The site on this transcriptional coactivator p15 (PC4) C-terminal domain-containing protein, from unclassified Elusimicrobiota, posed a problem of mixed chemistry: a binder had to cover leucines and isoleucines lying among charged and polar side chains. The binder was a nanobody, and its variants formed a ranked series. Every structure here, and every gain, loss or lack of change, was computed rather than measured.

Target sequence: MPNGRREMTQDVLLVLNKEETGKSQYILRVVSWNKQKPKLEKRAFWKKEGEDEMKMSKIVGLNSNDIKIIIEKQEDILKALTQ

Starting nanobody: EVQLVESGGGLVQPGRSLTLSCAASGFTVSTSNMGWYRQAPGKQRELVALILDDITAYADSVKGRFTISRDNAKNSIYLQMNSLRPEDTALYYCAKIPDNDVSYIFSDYNYWGQGTQVTVSS

The two are predicted to dock like this:
Amino acid sequence: MPNGRREMTQDVLLVLNKEETGKSQYILRVVSWNKQKPKLEKRAFWKKEGEDEMKMSKIVGLNSNDIKIIIEKQEDILKALTQ
Amino acid sequence: EVQLVESGGGLVQPGRSLTLSCAASGFTVSTSNMGWYRQAPGKQRELVALILDDITAYADSVKGRFTISRDNAKNSIYLQMNSLRPEDTALYYCAKIPDNDVSYIFSDYNYWGQGTQVTVSS
């Protein structure tokens, strides 16, 4: 029986902003998960103690700066969402 | 069931004003994130104004001319449009934006009604 593992993919189509606070990084981006239709999200990442690599966390809410960026960059966002 | 009904559009001359209304049912406007969008023929729907909590934001093309507001008593939002230009000609829509899902800001799967037509022409 073939040992087929489903490929888990993350295609980042656009990075709109990064906010860093201590060991956490918050990224506003357009991303495609598992080759599915792209979506706009804001997601937290954190650095596990003793490691250099950032670890993905959950989706987080928007702040006032995010709203301004979204409306200012909406043409680029829409292009990335329709790719 | 969420329903949004846009009204107040019309034919106006450049430089005039209009107020658009969006009556909501199935949710409470006072505690909801909302937006106004517009779509001209042959173009993608674009975000015009956004109200998230106490923060408003506007597209550069409408800043200083358009104002989004809530009317909690009527469970409605408004778009006050001043100094209208021919480029503002479009079908205008309002939309609810779920607090925990920003992907809805540009989603085709959001609830989109018929909209209200604004035509700015000499």
């Amino acid at each position: 029986m073939p040992n087929g593992r489903r490929e888990m993919t993350q295609d980042v189509l656009l990075v709109l902003n990064k906010e860093e606070t201590g060991k956490s990084q918050y990224i506003l981006r357009v991303v495609s998960w598992n080759k599915q239709k792209p979506k706009l999200e804001k997601r937290a990442f954190w650095k596990k103690e003793g490691e250099d690599e950032m670890k993905m966390s959950k989706i987080v809410g928007l702040n006032s700066n995010d709203i301004k960026i979204i409306i200012e960059k909406q043409e680029d966002i829409l292009k990335a969402l329709t790719q | 069931e969420v329903q949004l009904v846009e009204s107040g559009g019309g034919l106006v001359q450049p430089g005039r004003s209009l107020t658009l209304s969006c009556a909501a049912s199935g949710f409470t406007v006072s505690t909801s994130n909302m937006g106004w969008y517009r779509q001209a023929p042959g173009k993608q729907r674009e975000l015009v104004a956004l109200i998230l909590d106490d923060i408003t934001a506007y597209a550069d093309s409408v800043k200083g001319r358009f104002t989004i507001s809530r009317d909690n008593a009527k469970n409605s939002i408004y778009l006050q449009m001043n100094s209208l230009r021919p480029e503002d000609t479009a079908l205008y829509y309002c939309a609810k934006i779920p607090d925990n899902d920003v992907s809805y800001i540009f989603s085709d799967y959001n609830y989109w009604g018929q909209g209200t037509q604004v035509t700015v022409s000499s």

Numbering runs sequentially along each chain, with no antibody scheme. At the start, the nanobody's CDR2 residues L50, L52, I55 and A57 gathered around target I67, on a helix. Its A59 and framework L47 met target I71, and L47 also made a backbone hydrogen bond with target Q74. In CDR3, V102 lay against target L40 and L62, I105 against target I70, and F106 among target L40, I70, Q74, I77, L78 and L81.

## Variant 1

Changing F to M at position 106 and D to R at position 108 was predicted to impair binding severely. No reliable pose emerged. D108 had made no lasting contact, so losing the ring that bridged the target's strand residue L40 and its helical residues was the likelier cause.

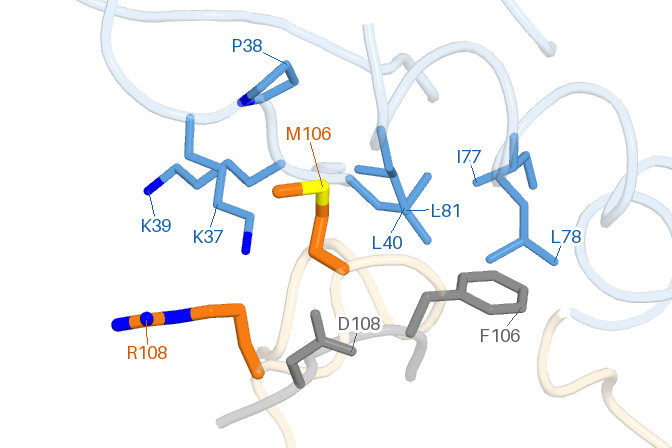
M106 and R108 laid onto the earlier pose near target K39, L40 and L81, with old side chains gray, new ones orange and target residues blue. Only one of the repeated predictions is pictured each time, with dashes for its possible hydrogen bonds; the text goes by what most predictions agree on, which may be fewer bonds.

## Variant 2

Y to N at position 58, with F to N at position 106, was also predicted to impair binding greatly. The nanobody could not be placed with confidence. Y58 had only grazed target I71, whereas a small polar amide probably made a poor substitute for phenylalanine among hydrophobic neighbours.

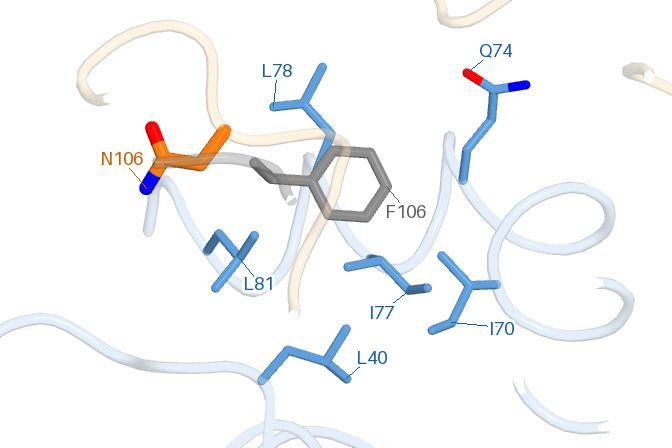
F to N at position 106, with target L40, I70 and I77.

## Variant 3

Edits of L to M at position 50 and A to I at position 57 were predicted to impair binding. Both original residues had rested on target I67, and the new pose was uncertain. Branched isoleucine may have crowded the helix, or flexible methionine may have fitted less snugly.

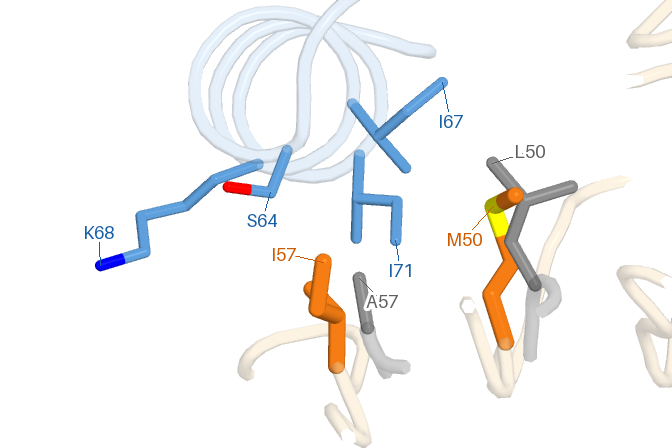
The new M50 and I57, with target I67 and I71.

## Variant 4

A to L at position 59 and Y to D at position 109 were together predicted to improve binding. Leucine kept alanine's contact with target I71, which the nanobody's L50 now reached too. Position 109 had no steady contact before or after, so fuller hydrophobic cover of target I71 seemed the better explanation. Both edits entered the working design.

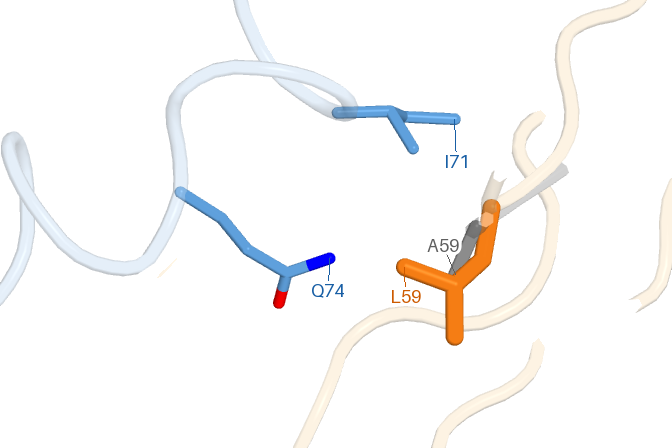
A to L at position 59, with target I71 and Q74.

## Variant 5

Changing I to W at position 55 and F to W at position 106 was predicted to impair binding. W55 still met target S64 and I67, but W106 lost target L81, and the nanobody's V102 lost a contact with target E41. The larger indole at 106 may have seated CDR3 less well.

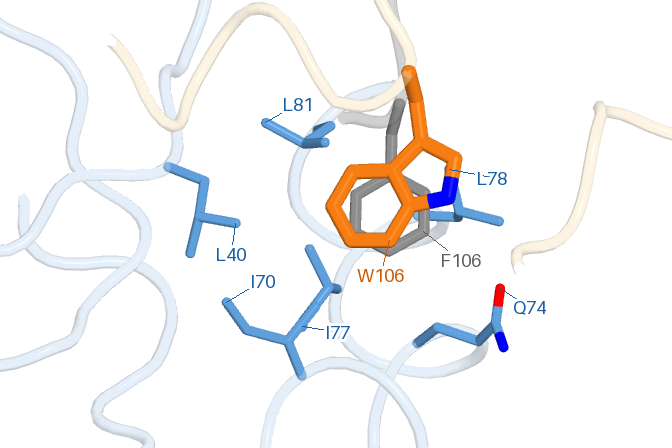
F to W at position 106, with target L40, I77 and L81.

## Variant 6

L to F at position 52, paired with F to D at position 106, was predicted to impair binding sharply. L52 had touched target L62 and I67, but no dependable pose showed what its replacement did. Burying a carboxylate where F106 had sat would presumably have been costly.

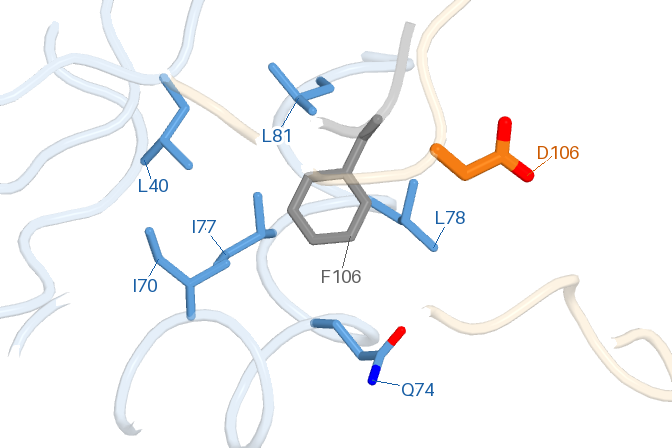
F to D at position 106, with target I70, I77 and L78.

## Variant 7

Three edits, L to D at position 50, I to Y at position 55 and F to V at position 106, were predicted to impair binding severely. The pose was unresolved. Plausibly both loops suffered, with a charge replacing the leucine on target I67 and I71, and valine too short to stand in for the ring.

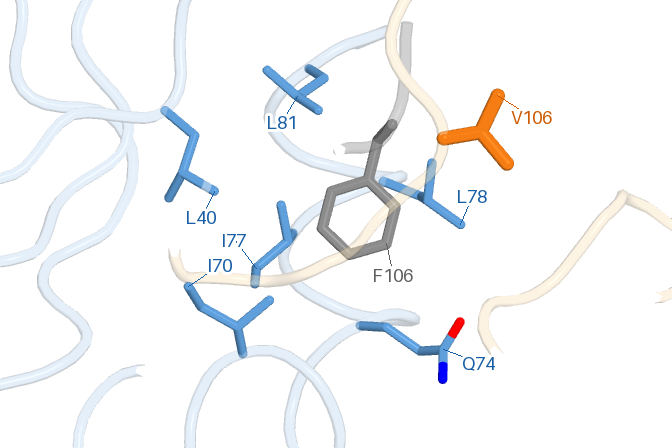
F to V at position 106, laid onto the earlier pose beside target L40, I70 and I77.

## Variant 8

L to V at position 52 and A to G at position 57 were predicted to improve binding. V52 kept target I67 but gave up target L62, and G57 only brushed the helix. Elsewhere, I55 gained target N63, while S103 traded contact with target K39 for a hydrogen bond to the backbone of target L40. Less bulk may have let the loops settle differently. Both edits were carried forward.

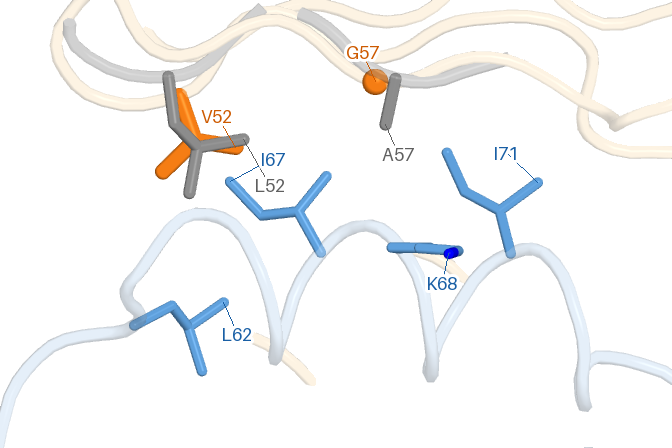
The new V52 and G57, with target L62, I67 and I71.

## Variant 9

The combination of L to R at position 50, Y to F at position 58 and F to W at position 106 was predicted to impair binding greatly. No convincing pose remained. Since W106 had still allowed one in variant 5, suspicion fell on the charged arginine facing target I67 and I71.

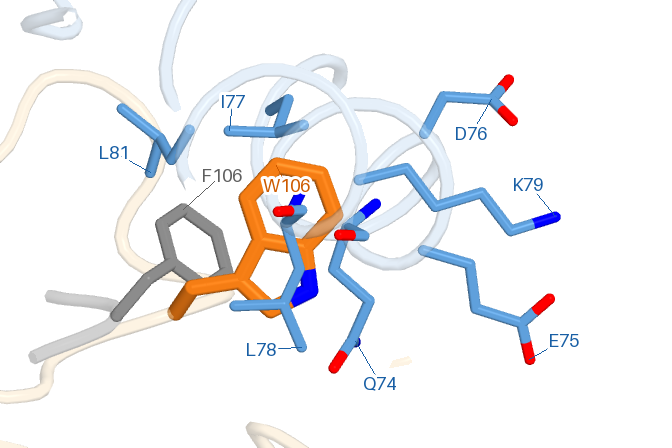
F to W at position 106, laid onto the earlier pose near target Q74, I77 and L78.

## Variant 10

D to G at position 99, V to I at position 102 and D to E at position 108 left predicted binding about the same. I102 kept target L40 and L62 and added target E41, to no evident net benefit. Positions 99 and 108 still lacked steady contacts, and the working design stood.

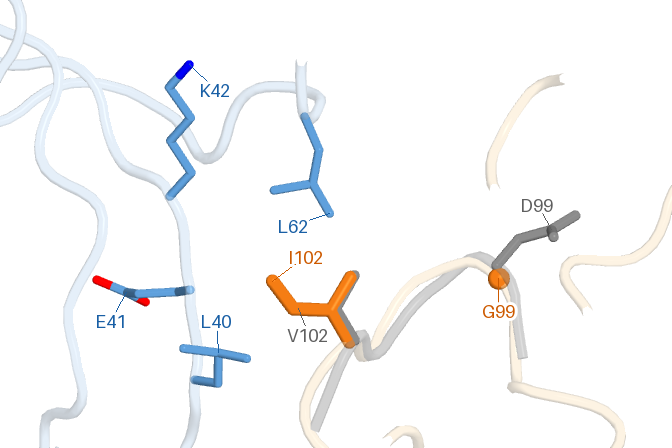
The new I102 and G99, with target L40, E41 and L62.

## Variant 11

Changing S to F at position 103 and F to M at position 106 was predicted to impair binding heavily. F103 gave up serine's hydrogen bond and took over the former partners of F106, leaving M106 with only target L78. The pose shifted, and V102 left target L40 and L62 for target I70. Apparently a ring supplied from elsewhere in the loop was no equivalent.

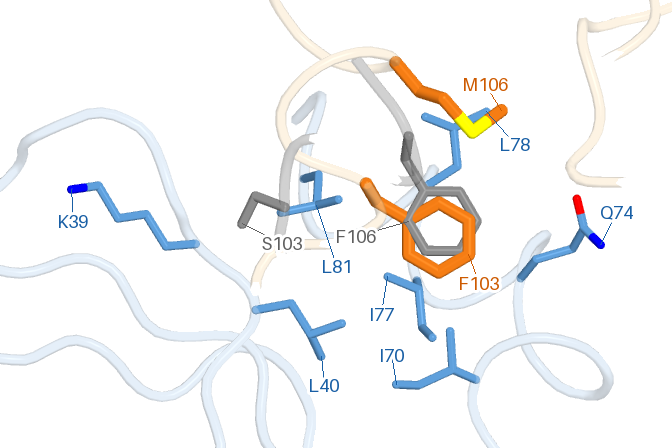
The new F103 and M106, with target L40, I77 and L78.

## Variant 12

V to L at position 52, G to N at position 57 and L to Y at position 59 were predicted to impair binding. L52 and N57 lay against target I67, and Y59 kept target I71 while adding target Q74 and a hydrogen bond to target E75. However, I55 lost target N63 and I67, suggesting that the added bulk displaced part of CDR2.

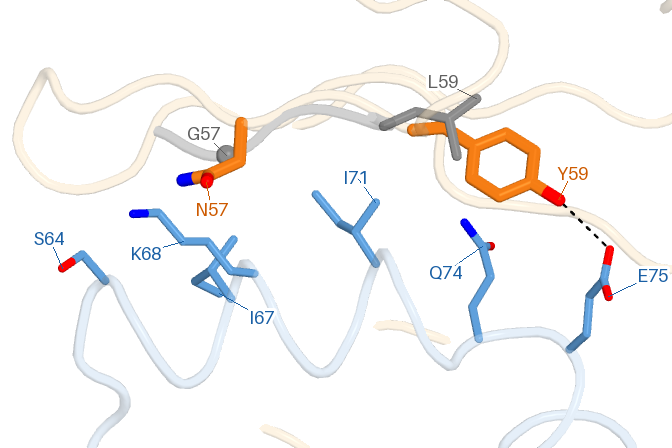
The new Y59 and N57, with target I67, I71 and E75.

## Variant 13

L to W at position 50, with S to A at position 103, was predicted to impair binding severely. In a shifted pose, W50 held target I71 but lost target I67, and I55 came away from target N63, S64 and I67. The indole was probably too large here. A103 also lost the hydrogen bond to target L40.

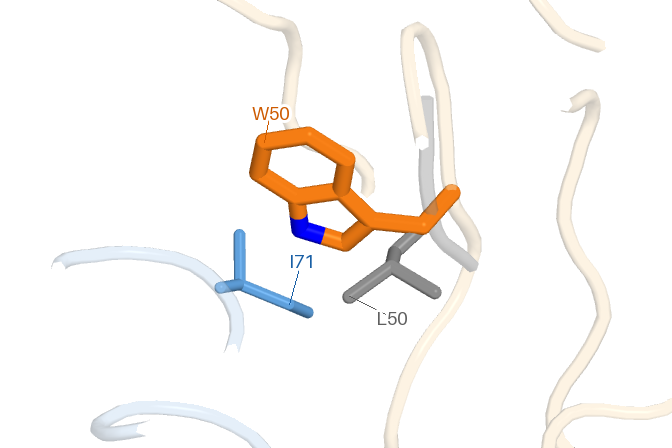
L to W at position 50 beside target I71, with the old binder laid onto the new pose.

## Variant 14

Edits of L to A at position 59 and S to R at position 103 were predicted to impair binding greatly. Alanine scarcely reached target I71, and arginine exchanged serine's hydrogen bond for a place against target K39. Thinner packing and repulsion between positive charges could both have contributed.

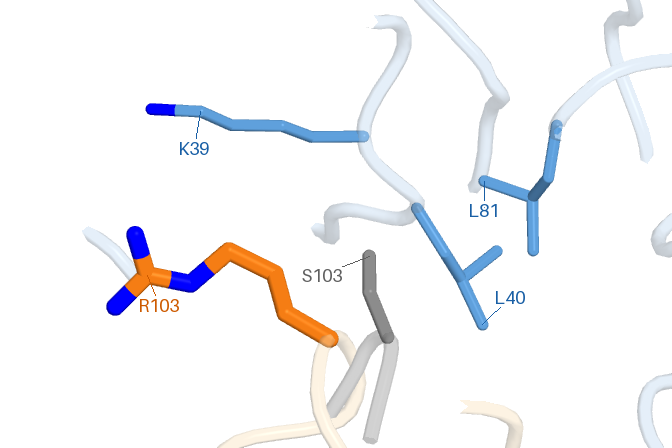
S to R at position 103, with target K39 and L40.

## Variant 15

L to Q at position 50 and F to I at position 106 were predicted to impair binding sharply. There was no trustworthy pose to inspect. Glutamine's amide was probably ill suited to target I67 and I71, and isoleucine, though hydrophobic, lacked the ring's broad face.

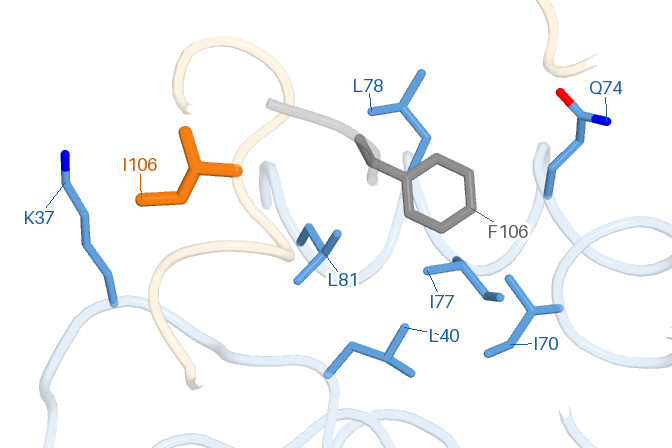
F to I at position 106, laid onto the earlier pose near target L40, I70 and I77.

## Variant 16

With T to I at position 56, N to G at position 100 and V to I at position 102, predicted binding was essentially unchanged. I56 made a new but glancing contact with target I67, position 100 remained unengaged, and I102 again added target E41. These edits were not carried forward here.

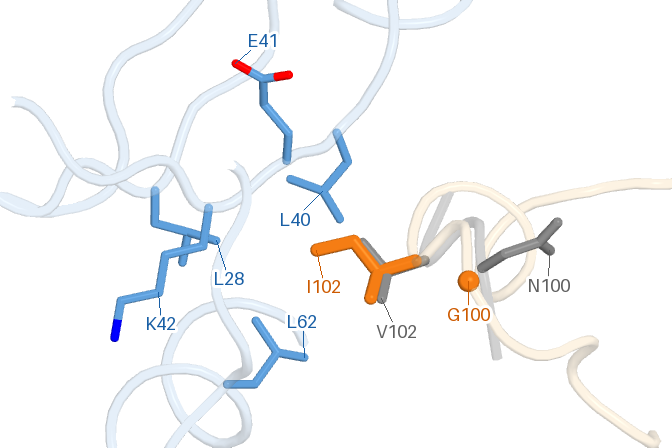
The new I102 and G100, with target L40, E41 and L62.

## Variant 17

I to D at position 55, N to G at position 100 and S to R at position 103 were predicted to impair binding. D55 kept target S64 but lost target N63 and I67, while R103 again sat by target K39. Position 100 made no steady contact, so lost hydrophobic cover and charge repulsion were the likely costs.

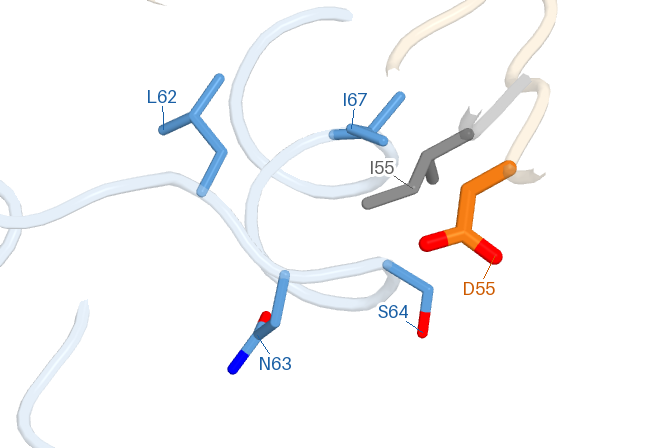
I to D at position 55, with target N63, S64 and I67.

## Variant 18

Changing I to L at position 55, Y to H at position 58 and V to I at position 102 was predicted to improve binding. L55 kept target N63 and I67 but released target S64, H58 grazed target I71 as tyrosine had, and I102 added target E41. V52 gained target L62, although L50 lost target I71 and S103 swapped its hydrogen bond for contact with target K39. These mixed changes did not clearly explain the gain. All three edits joined the working design.

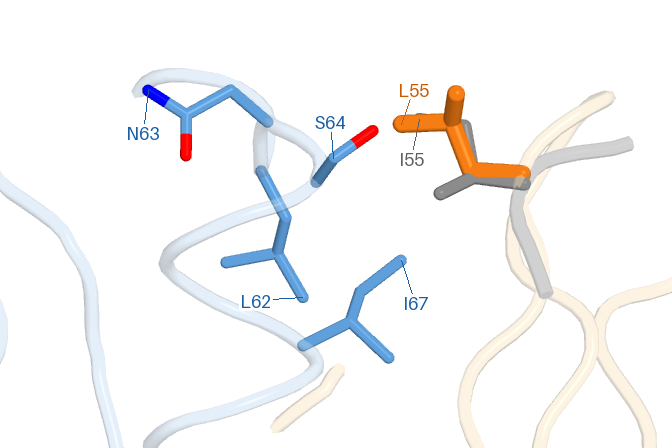
I to L at position 55, with target L62, N63 and I67.

## Variant 19

L to V at position 55 and L to A at position 59 were predicted to impair binding. V55 kept target I67 and moved from target N63 to S64, while A59 made only faint contact with target I71. The shorter side chains probably covered the helix less fully.

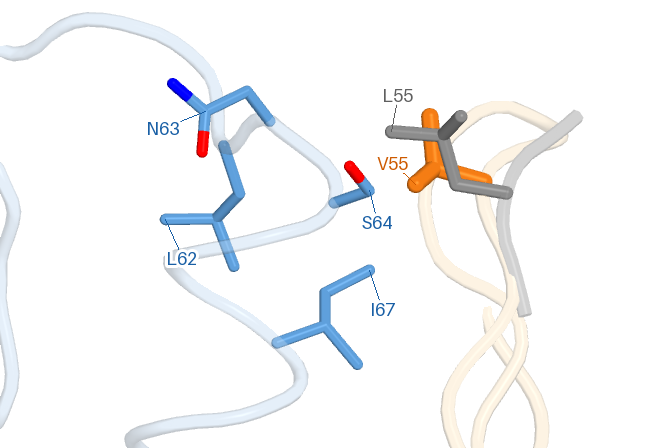
L to V at position 55, with target N63, S64 and I67.

## What the predictions favored

Variant 18 was the best overall and was predicted to bind far better than the start. It carried the new residues V52, L55, G57, H58, L59, I102 and D109.

Final nanobody: EVQLVESGGGLVQPGRSLTLSCAASGFTVSTSNMGWYRQAPGKQRELVALIVDDLTGHLDSVKGRFTISRDNAKNSIYLQMNSLRPEDTALYYCAKIPDNDISYIFSDDNYWGQGTQVTVSS

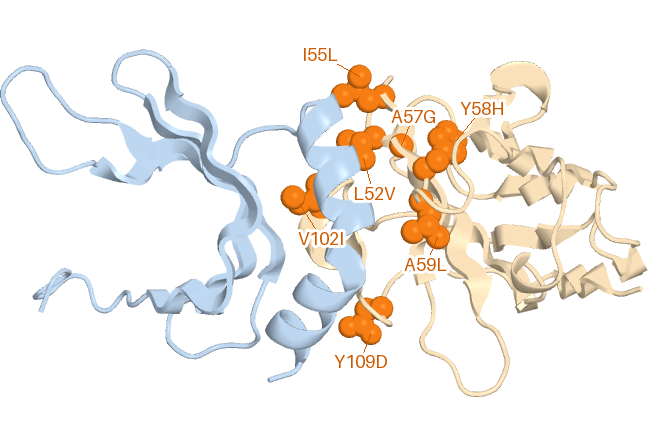
The final complex, with the target pale blue, the binder pale orange and side chains that differ from the start as orange spheres.

The predictions favored two hydrophobic clusters, although no edit was tested alone, so each preference was an inference. In CDR3, phenylalanine at 106 lay against target I70, Q74, I77, L78 and L81, supported by I105 on target I70 and by valine or isoleucine at 102 on target L40 and L62. Small, neutral serine suited position 103, beside target K39.

Over target I67 and I71, the predictions favored moderately sized aliphatic side chains: leucines at 50, 55 and 59 alongside the unedited L47, with little bulk at 52 and 57. The nanobody's D60 and K63 remained near like charges, target E72 and K68 respectively, and were never varied.

Every variant that replaced F106 or L50 fared worse, whether the substitute was polar, charged or hydrophobic. The predictions also argued against arginine at 103, aspartate at 55, larger residues at 57 and a return to alanine at 59. Overall they favored closely fitted hydrophobic cover over extra bulk or contacts gained at a neighbour's expense.